One glutamate on a helix of the target, a bacterial luciferase-like domain-containing protein, meets both chains of the starting antibody Fv at once. An arginine and a tyrosine reach it from the heavy chain, and a histidine and another tyrosine from the light chain. All structures and outcomes here come from computation, with nothing measured at the bench.

The target: MFYYLTEDRRQAEELLVEVVSPTLGRSVELLRERLLIGTPAECAEKLTRLQAAGVQRVFLWPVEDETSQLVRFHEQVLPQLPS

The starting Fv: VH: EVQLQESGPSLVKPSQTLSLTCSVTGDSVTRDVWSWIRKFPGNKLEYMGYIALNGNTYYHPSLKSRISITRDTSKNQYYLQLNSVTTEDTATYYCASRRYYVWGAGTTVTVSS VL: DIVLTQSPATLSVTPGDSVSLSCRASQSISSYLHWYQQKSHESPRLLIKYADDRASGIPSRFSGSGSGTDFTLSINSVETEDFGMYFCQQAGDLPSTFGGGTKLEIK

Backbone model:
Amino acid sequence: MFYYLTEDRRQAEELLVEVVSPTLGRSVELLRERLLIGTPAECAEKLTRLQAAGVQRVFLWPVEDETSQLVRFHEQVLPQLPS
Amino acid sequence: EVQLQESGPSLVKPSQTLSLTCSVTGDSVTRDVWSWIRKFPGNKLEYMGYIALNGNTYYHPSLKSRISITRDTSKNQYYLQLNSVTTEDTATYYCASRRYYVWGAGTTVTVSS
Amino acid sequence: DIVLTQSPATLSVTPGDSVSLSCRASQSISSYLHWYQQKSHESPRLLIKYADDRASGIPSRFSGSGSGTDFTLSINSVETEDFGMYFCQQAGDLPSTFGGGTKLEIK
């Protein structure tokens, strides 16, 4: 699953439209629902819902800024997850 | 800053293949969705297609049988190939970045006997 | 293909005038509409992205509005460097398409 953490909702939408949708060949609407692109809190909420639905593993790939995104995920998303 | 520059022939004969190069500086050719766009005489613009981060391509349906977009990561370039050209392919050709909204200066290609 | 219709084709104005340029889509494109300026012998320059988000370095006299099918670029107090071609682009559907342009010229 691709991810990108940002507090800027316009940046998140721009990334979906200009980069992720063309790259994956899928609609922005589908990707907005399925991908972890947004604030750390939004991404944590999606991961919590996946866990509640029985998903046990998710593979994560940063869309860009690999090092900073990995640090942000570790510092800002993981602490918000149950257990 | 990202910069793009088109290069290639300015004159191509009908039925030949038009080949253009876009040289990219300021970012990797693997980190964006890179487009080819052309402007016809009379100022009409046509989005020709793109090559994306993973190498996936999109081609305008009207061009799909004769267009190819490729890249060379070692040279940081991407390419347009348009087969079987006619005078209707006379246009100014631009390369462009989707992430940065930056266009090259354009290269004018005339298709003529 | 989504058709973008720009009007008027030409605007003749005096510096200091305020103007509005229209771009209308044949079907909804949400807010996935960009505005570009192109002067003679230059690359297109992004002015507004996503209907209303002014690009970095673009003067505040430029603004955009609209969603769905009806979009407007406004130039408040036109300056002499603003004369040239303006076109819209939709990025919400493939193939991406462009309007026919509006020429802003000095009266």

That glutamate is E18. Its helical neighbours include the acidic E13 and E14 and a mostly nonpolar patch of V17, V19, P22 and T23. Target residues have no prefix, while binder residues take H: or L: and are numbered sequentially along each chain. Each trial is compared with the parent, the best design up to that point.

## Trial 1: H:L53S and L:Y32P

Together, H:L53S and L:Y32P reduce predicted affinity. In the parent, H:L53 in CDR-H2 rests against V19, while L:Y32 in CDR-L1 lies across E13 and V17 and hydrogen bonds to E13 and R32. The variant cannot be placed reliably on the target. Serine offers less nonpolar surface, and proline lacks both the aromatic ring and the hydroxyl, so either replacement could be responsible.

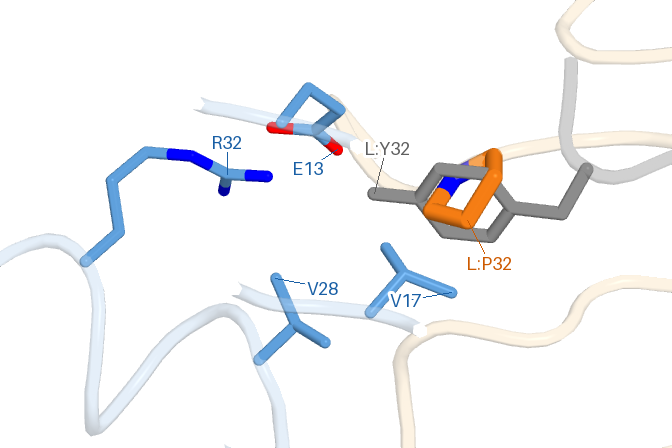
L:Y32P near E13, V17, V28 and R32, with the old side chain in gray, the new one in orange and the target's residues in blue. Throughout, dashed lines are the polar contacts of just the one model drawn; a bond that most other predictions lack is treated as absent in the text.

## Trial 2: H:R98D

H:R98D is predicted to be highly detrimental to binding. The CDR-H3 arginine lies against E18, forms a salt bridge with it and hydrogen bonds to the backbone of V17 and E18. With aspartate, no dependable complex emerges. A short, negative side chain probably cannot make those bonds, and would face a like charge on E18.

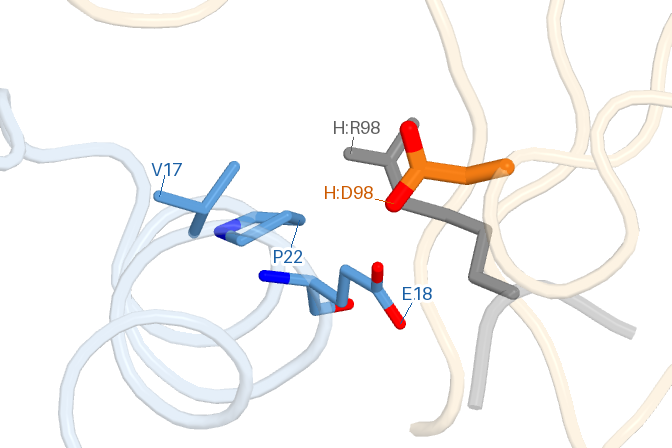
H:R98D beside V17, E18 and P22.

## Trial 3: L:S30K and L:S96L

The binder carrying L:S30K and L:S96L outperforms the parent in modelled binding. Neither serine has a lasting contact with the target. The new CDR-L1 lysine forms a salt bridge with E29, while the CDR-L3 leucine still makes no stable contact. Elsewhere, H:R98 loses its bond to the E18 backbone, and L:D53 no longer rests against R10.

The added charge pair is the likeliest source of the gain, though neither replacement is tested alone. Both are carried forward.

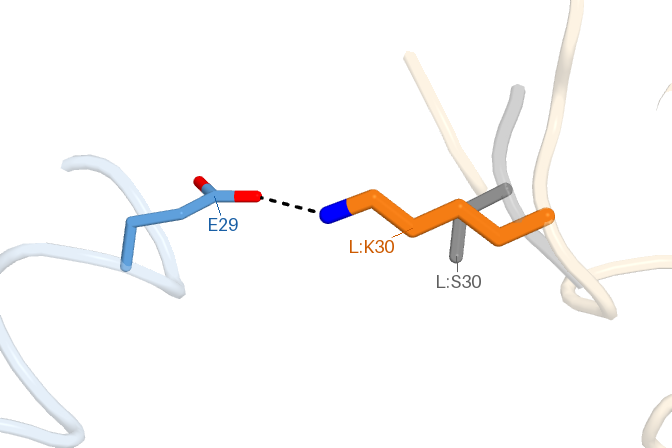
L:S30K with the target's E29.

## Trial 4: H:V33Y

With H:V33Y, predicted binding falls sharply. The valine in CDR-H1 sits against V19 and P22, a small nonpolar group meeting a nonpolar surface. The tyrosine variant has no trustworthy docked arrangement, which suggests there is too little room here for its ring.

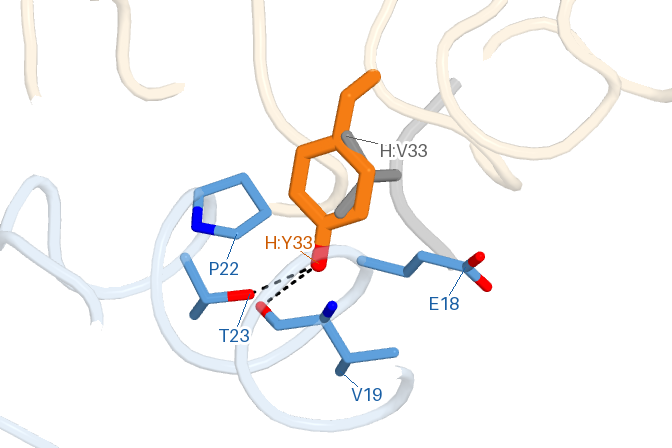
H:V33Y among E18, V19, P22 and T23.

## Trial 5: H:R98T and L:Y32F

H:R98T with L:Y32F makes for a much worse predicted binder, and its position on the target is uncertain. Threonine is too short to reproduce the arginine's reach to E18 and the V17 backbone. Phenylalanine keeps a ring but lacks the hydroxyl for bonding to E13 and R32. The cost cannot be divided between the two.

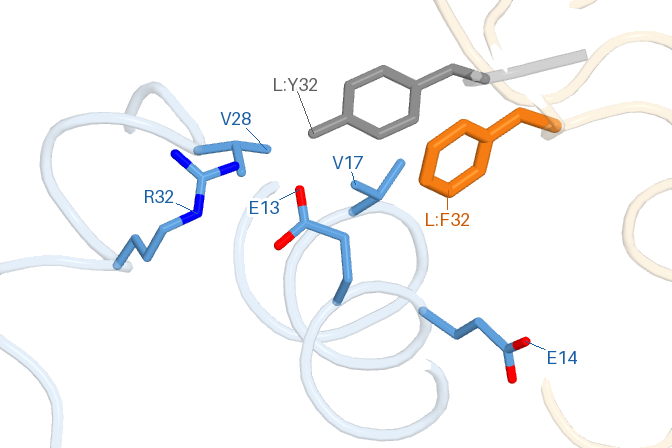
L:Y32F near E13, E14, V17, V28 and R32.

## Trial 6: H:V33F

On this prediction, H:V33F would make binding far weaker. Once again, replacing the valine that meets V19 and P22 leaves no convincing complex. Since phenylalanine fares like tyrosine, the trouble is probably the bulk of the ring, with or without a hydroxyl.

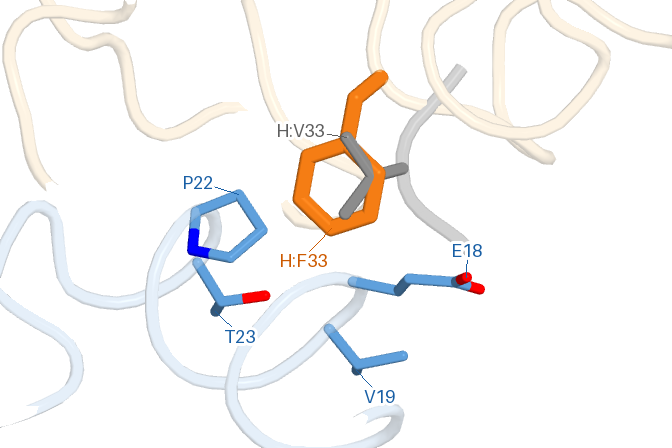
H:V33F among E18, V19, P22 and T23.

## Trial 7: L:D52Y

The L:D52Y replacement is about neutral for predicted affinity. In the current parent, this CDR-L2 aspartate forms a salt bridge with R10, whereas tyrosine finds no lasting partner. That bridge appears to be worth little, perhaps because water competes well for charges at the edge of an interface. The parent stays.

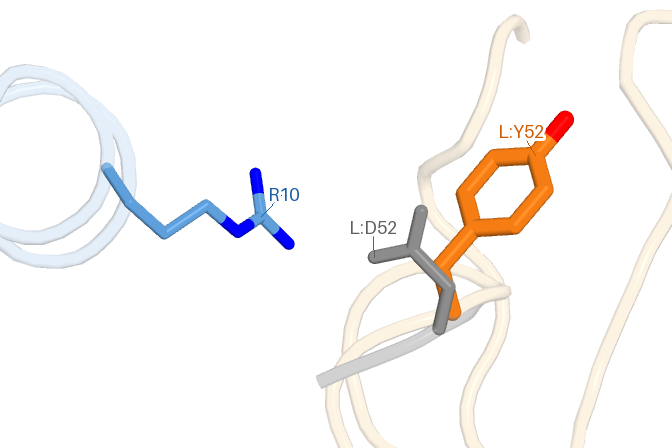
L:D52Y with the target's R10.

## Trial 8: H:R98H and L:K49R

Applied together, H:R98H and L:K49R are predicted to leave binding about the same. Histidine gives up the salt bridge with E18 but stays against that residue, and it hydrogen bonds to the backbone of E18 in place of V17. In the light-chain framework, arginine keeps the lysine's salt bridge with E14, though not its close packing.

The salt bridge from H:98 is therefore dispensable, at least alongside L:K49R. Close contact and a backbone hydrogen bond may be enough. Neither replacement is kept.

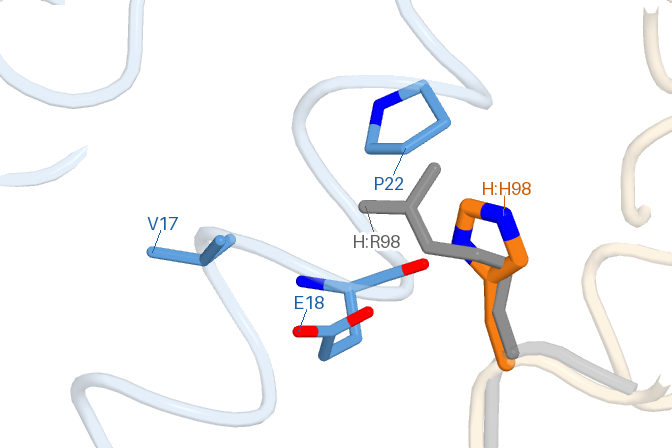
H:R98H beside V17, E18 and P22.

## Trial 9: H:R98Y and L:Y32S

The design with H:R98Y and L:Y32S falls far short of the parent in computed binding, and does not settle reliably on the target. Tyrosine may be too large and rigid to follow the arginine's path to V17 and E18. Serine retains a hydroxyl but has no ring to cover E13 and V17. Either change, or both, could account for the loss.

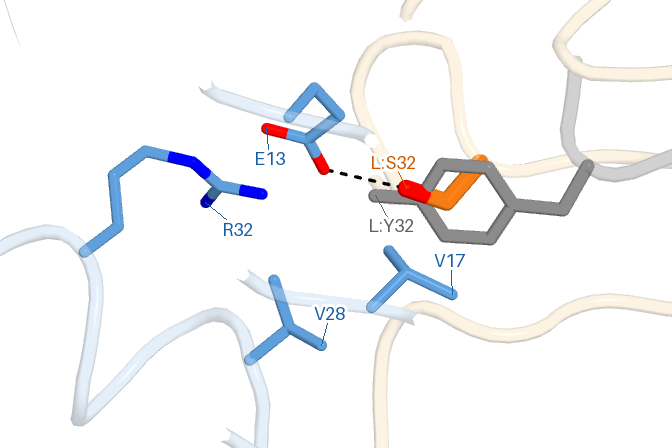
L:Y32S near E13, V17, V28 and R32.

## Trial 10: L:Y50F

For L:Y50F, predicted binding holds roughly level. The CDR-L2 tyrosine lies over E14, V17 and E18 and hydrogen bonds to E18. Phenylalanine covers the same residues without that bond, while H:Y101 gains a bond of its own to E18. The hydroxyl seems expendable, possibly because another donor steps in. The parent keeps its tyrosine.

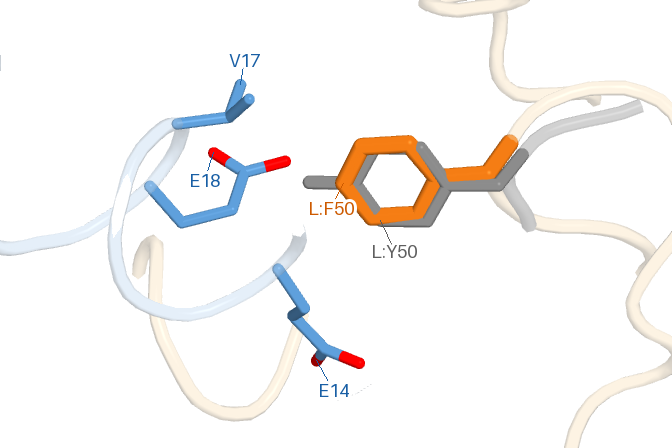
L:Y50F against E14, V17 and E18.

## Trial 11: H:Y50W and L:Y32E

Against this target, H:Y50W with L:Y32E makes for a far worse modelled binder, with no credible bound arrangement. H:Y50, in CDR-H2, rests on P22 and hydrogen bonds to its backbone. Tryptophan is larger and has its donor in a different place. Glutamate at L:32 would remove the ring over V17 and bring negative charge toward E13. Both are plausible causes.

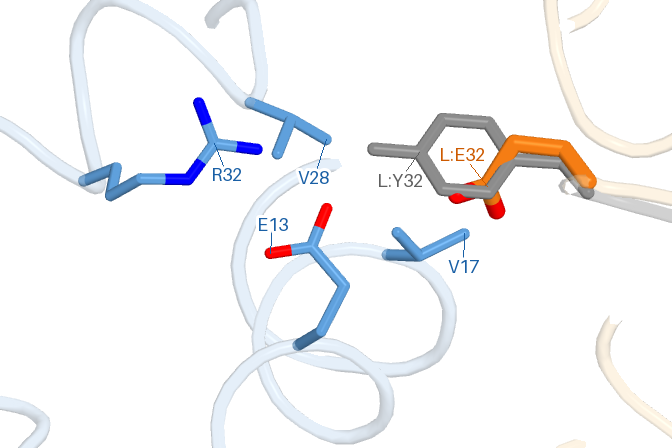
L:Y32E near E13, V17, V28 and R32, with the variant laid onto the earlier design's pose.

## Trial 12: H:L53I

On this prediction, H:L53I would make little difference to binding. Isoleucine touches V19 as leucine does, while H:R99 settles against E64 and L:D53 against R10. Either branched nonpolar side chain appears to serve here, and the parent stays.

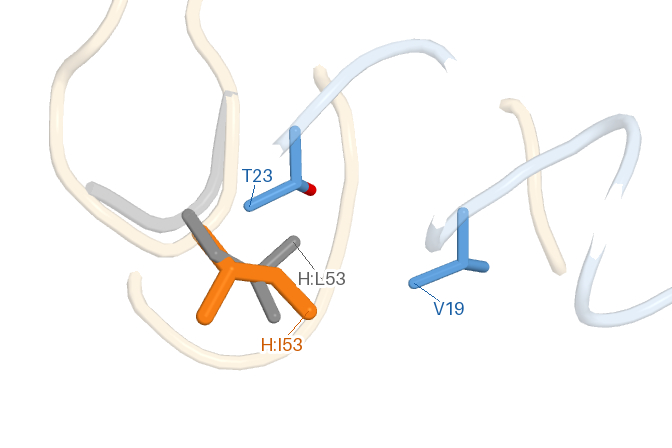
H:L53I beside V19 and T23.

## Trial 13: H:Y101H

H:Y101H is roughly neutral with respect to predicted affinity. The CDR-H3 tyrosine lies against E14 and E18 and hydrogen bonds to E14. Histidine keeps only the contact with E18, and the acidic L:D53 ends up near E14. These changes look unfavorable, so the contacts do not readily explain the level result. The replacement is not kept.

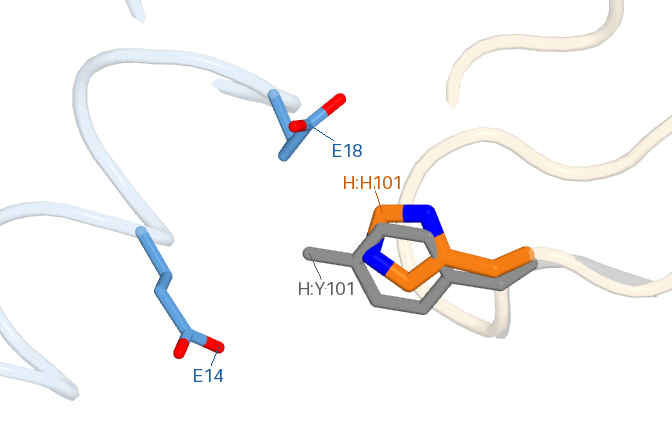
H:Y101H beside E14 and E18.

## Trial 14: H:D32T

Applied to this binder, H:D32T is predicted to be beneficial. The CDR-H1 aspartate has no lasting contact, and threonine only grazes V19. More happens around it: H:L53 shifts from V19 to F2 and T23, H:R99 gains a salt bridge with E14, and L:Y32 loses its hydrogen bond to R32.

The benefit is probably indirect. Removing a negative charge near an acidic target may help, as may the resettling of nearby loops. This design becomes the parent.

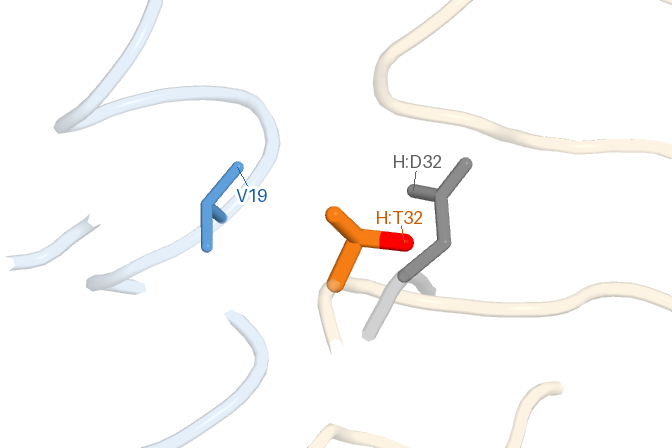
H:D32T with the target's V19.

## Trial 15: H:A52P and H:Y100R

Carrying H:A52P and H:Y100R, the binder outperforms the parent in predicted binding. In CDR-H2, alanine touches T23, while proline meets both P22 and T23. In CDR-H3, a tyrosine with no stable contact gives way to an arginine that forms a salt bridge with E64, on a target loop. H:Y50 and H:N56 lose their hydrogen bonds to the backbone of P22 and T23, respectively.

Broader nonpolar contact and the new charge pair seem to outweigh those losses, although their separate shares are unknown. Both replacements are carried forward.

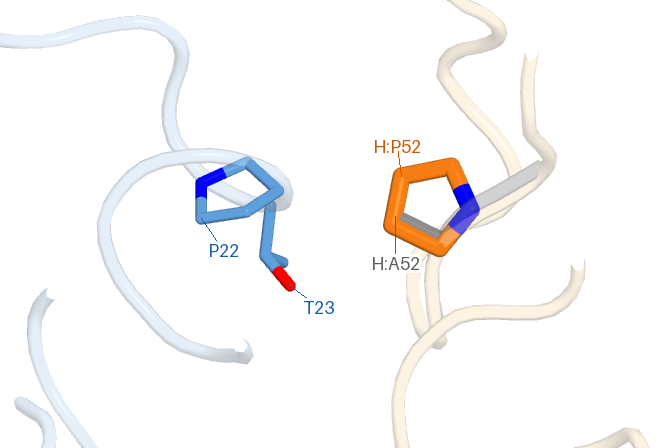
H:A52P against P22 and T23.

## Trial 16: H:T32F and L:Y50K

With H:T32F and L:Y50K, predicted binding goes down. Phenylalanine makes fuller contact with V19 and E64, which threonine only brushes. Lysine forms a salt bridge with E14 but abandons the tyrosine's contacts with V17 and E18. L:Y32 also loses its packing against E13, and L:D53 comes close to the like charge of E14.

Given that L:Y50F is tolerated, losing the ring at L:50 is a reasonable suspect, but H:T32F may contribute too. The parent stays.

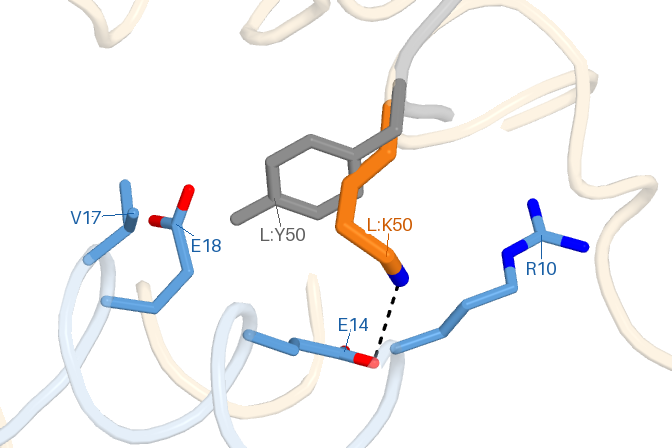
L:Y50K near R10, E14, V17 and E18.

## Trial 17: H:Y101F

H:Y101F makes for an essentially unchanged predicted binder. Phenylalanine keeps the contacts with E14 and E18 but loses the hydrogen bond to E14, and L:D53 again sits near that glutamate. Taken with the histidine result, this suggests the bond matters little. The tyrosine is retained.

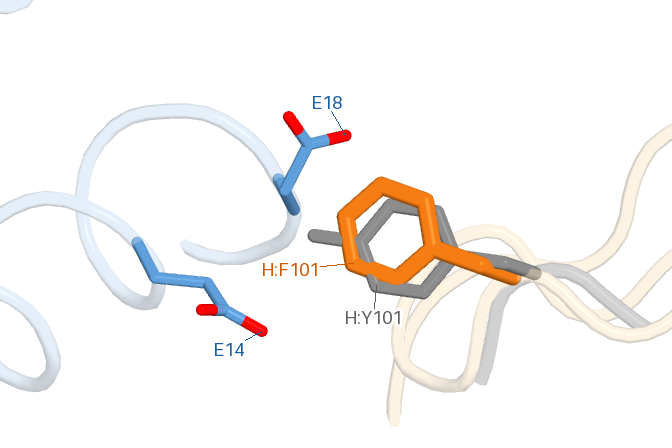
H:Y101F beside E14 and E18.

## What the target wants

The best design comes from trial 15 and carries H:D32T, H:A52P, H:Y100R, L:S30K and L:S96L. It is predicted to bind far better than the starting Fv, with a confidently modelled interface.

Its sequence: VH: EVQLQESGPSLVKPSQTLSLTCSVTGDSVTRTVWSWIRKFPGNKLEYMGYIPLNGNTYYHPSLKSRISITRDTSKNQYYLQLNSVTTEDTATYYCASRRRYVWGAGTTVTVSS VL: DIVLTQSPATLSVTPGDSVSLSCRASQSIKSYLHWYQQKSHESPRLLIKYADDRASGIPSRFSGSGSGTDFTLSINSVETEDFGMYFCQQAGDLPLTFGGGTKLEIK

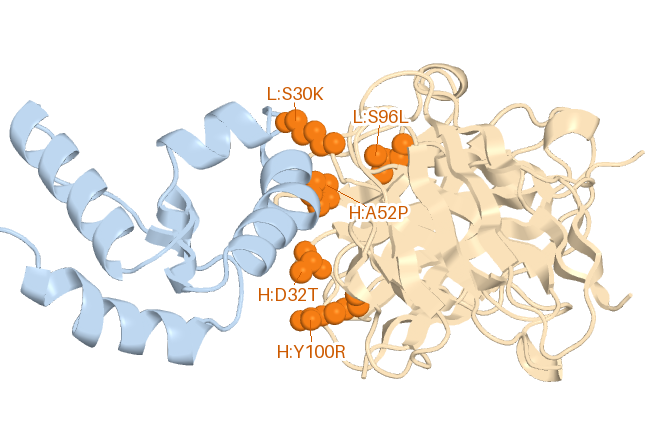
The final complex, with the target in pale blue, the binder in pale orange and the side chains that differ from the start as orange spheres.

The predictions favor positive side chains that reach the target's glutamates: H:R98 at E18, L:K49 and H:R99 at E14, H:R99 and H:R100 at E64, H:R31 at E66 and L:K30 at E29. H:98 seems to need close contact with E18 and a hydrogen bond to the target's backbone. Arginine supplies both, as does histidine alongside L:K49R.

They also favor rings over the helix at L:50 and H:101, where the hydroxyls appear optional, with L:H34 bonding to E18. L:Y32 is best left in place, since every variant lacking it fares worse, although it is never replaced alone. Around V19, P22 and T23, the preferred design uses the compact nonpolar H:V33, H:P52 and H:L53, supported by H:Y50 and by a backbone hydrogen bond from H:N54.

The clearest things to avoid are an aromatic ring at H:33 and an acid at H:98, and threonine is preferred to aspartate at H:32. Even on this acidic surface, the predictions favor adding positive charge where it leaves the existing packing intact.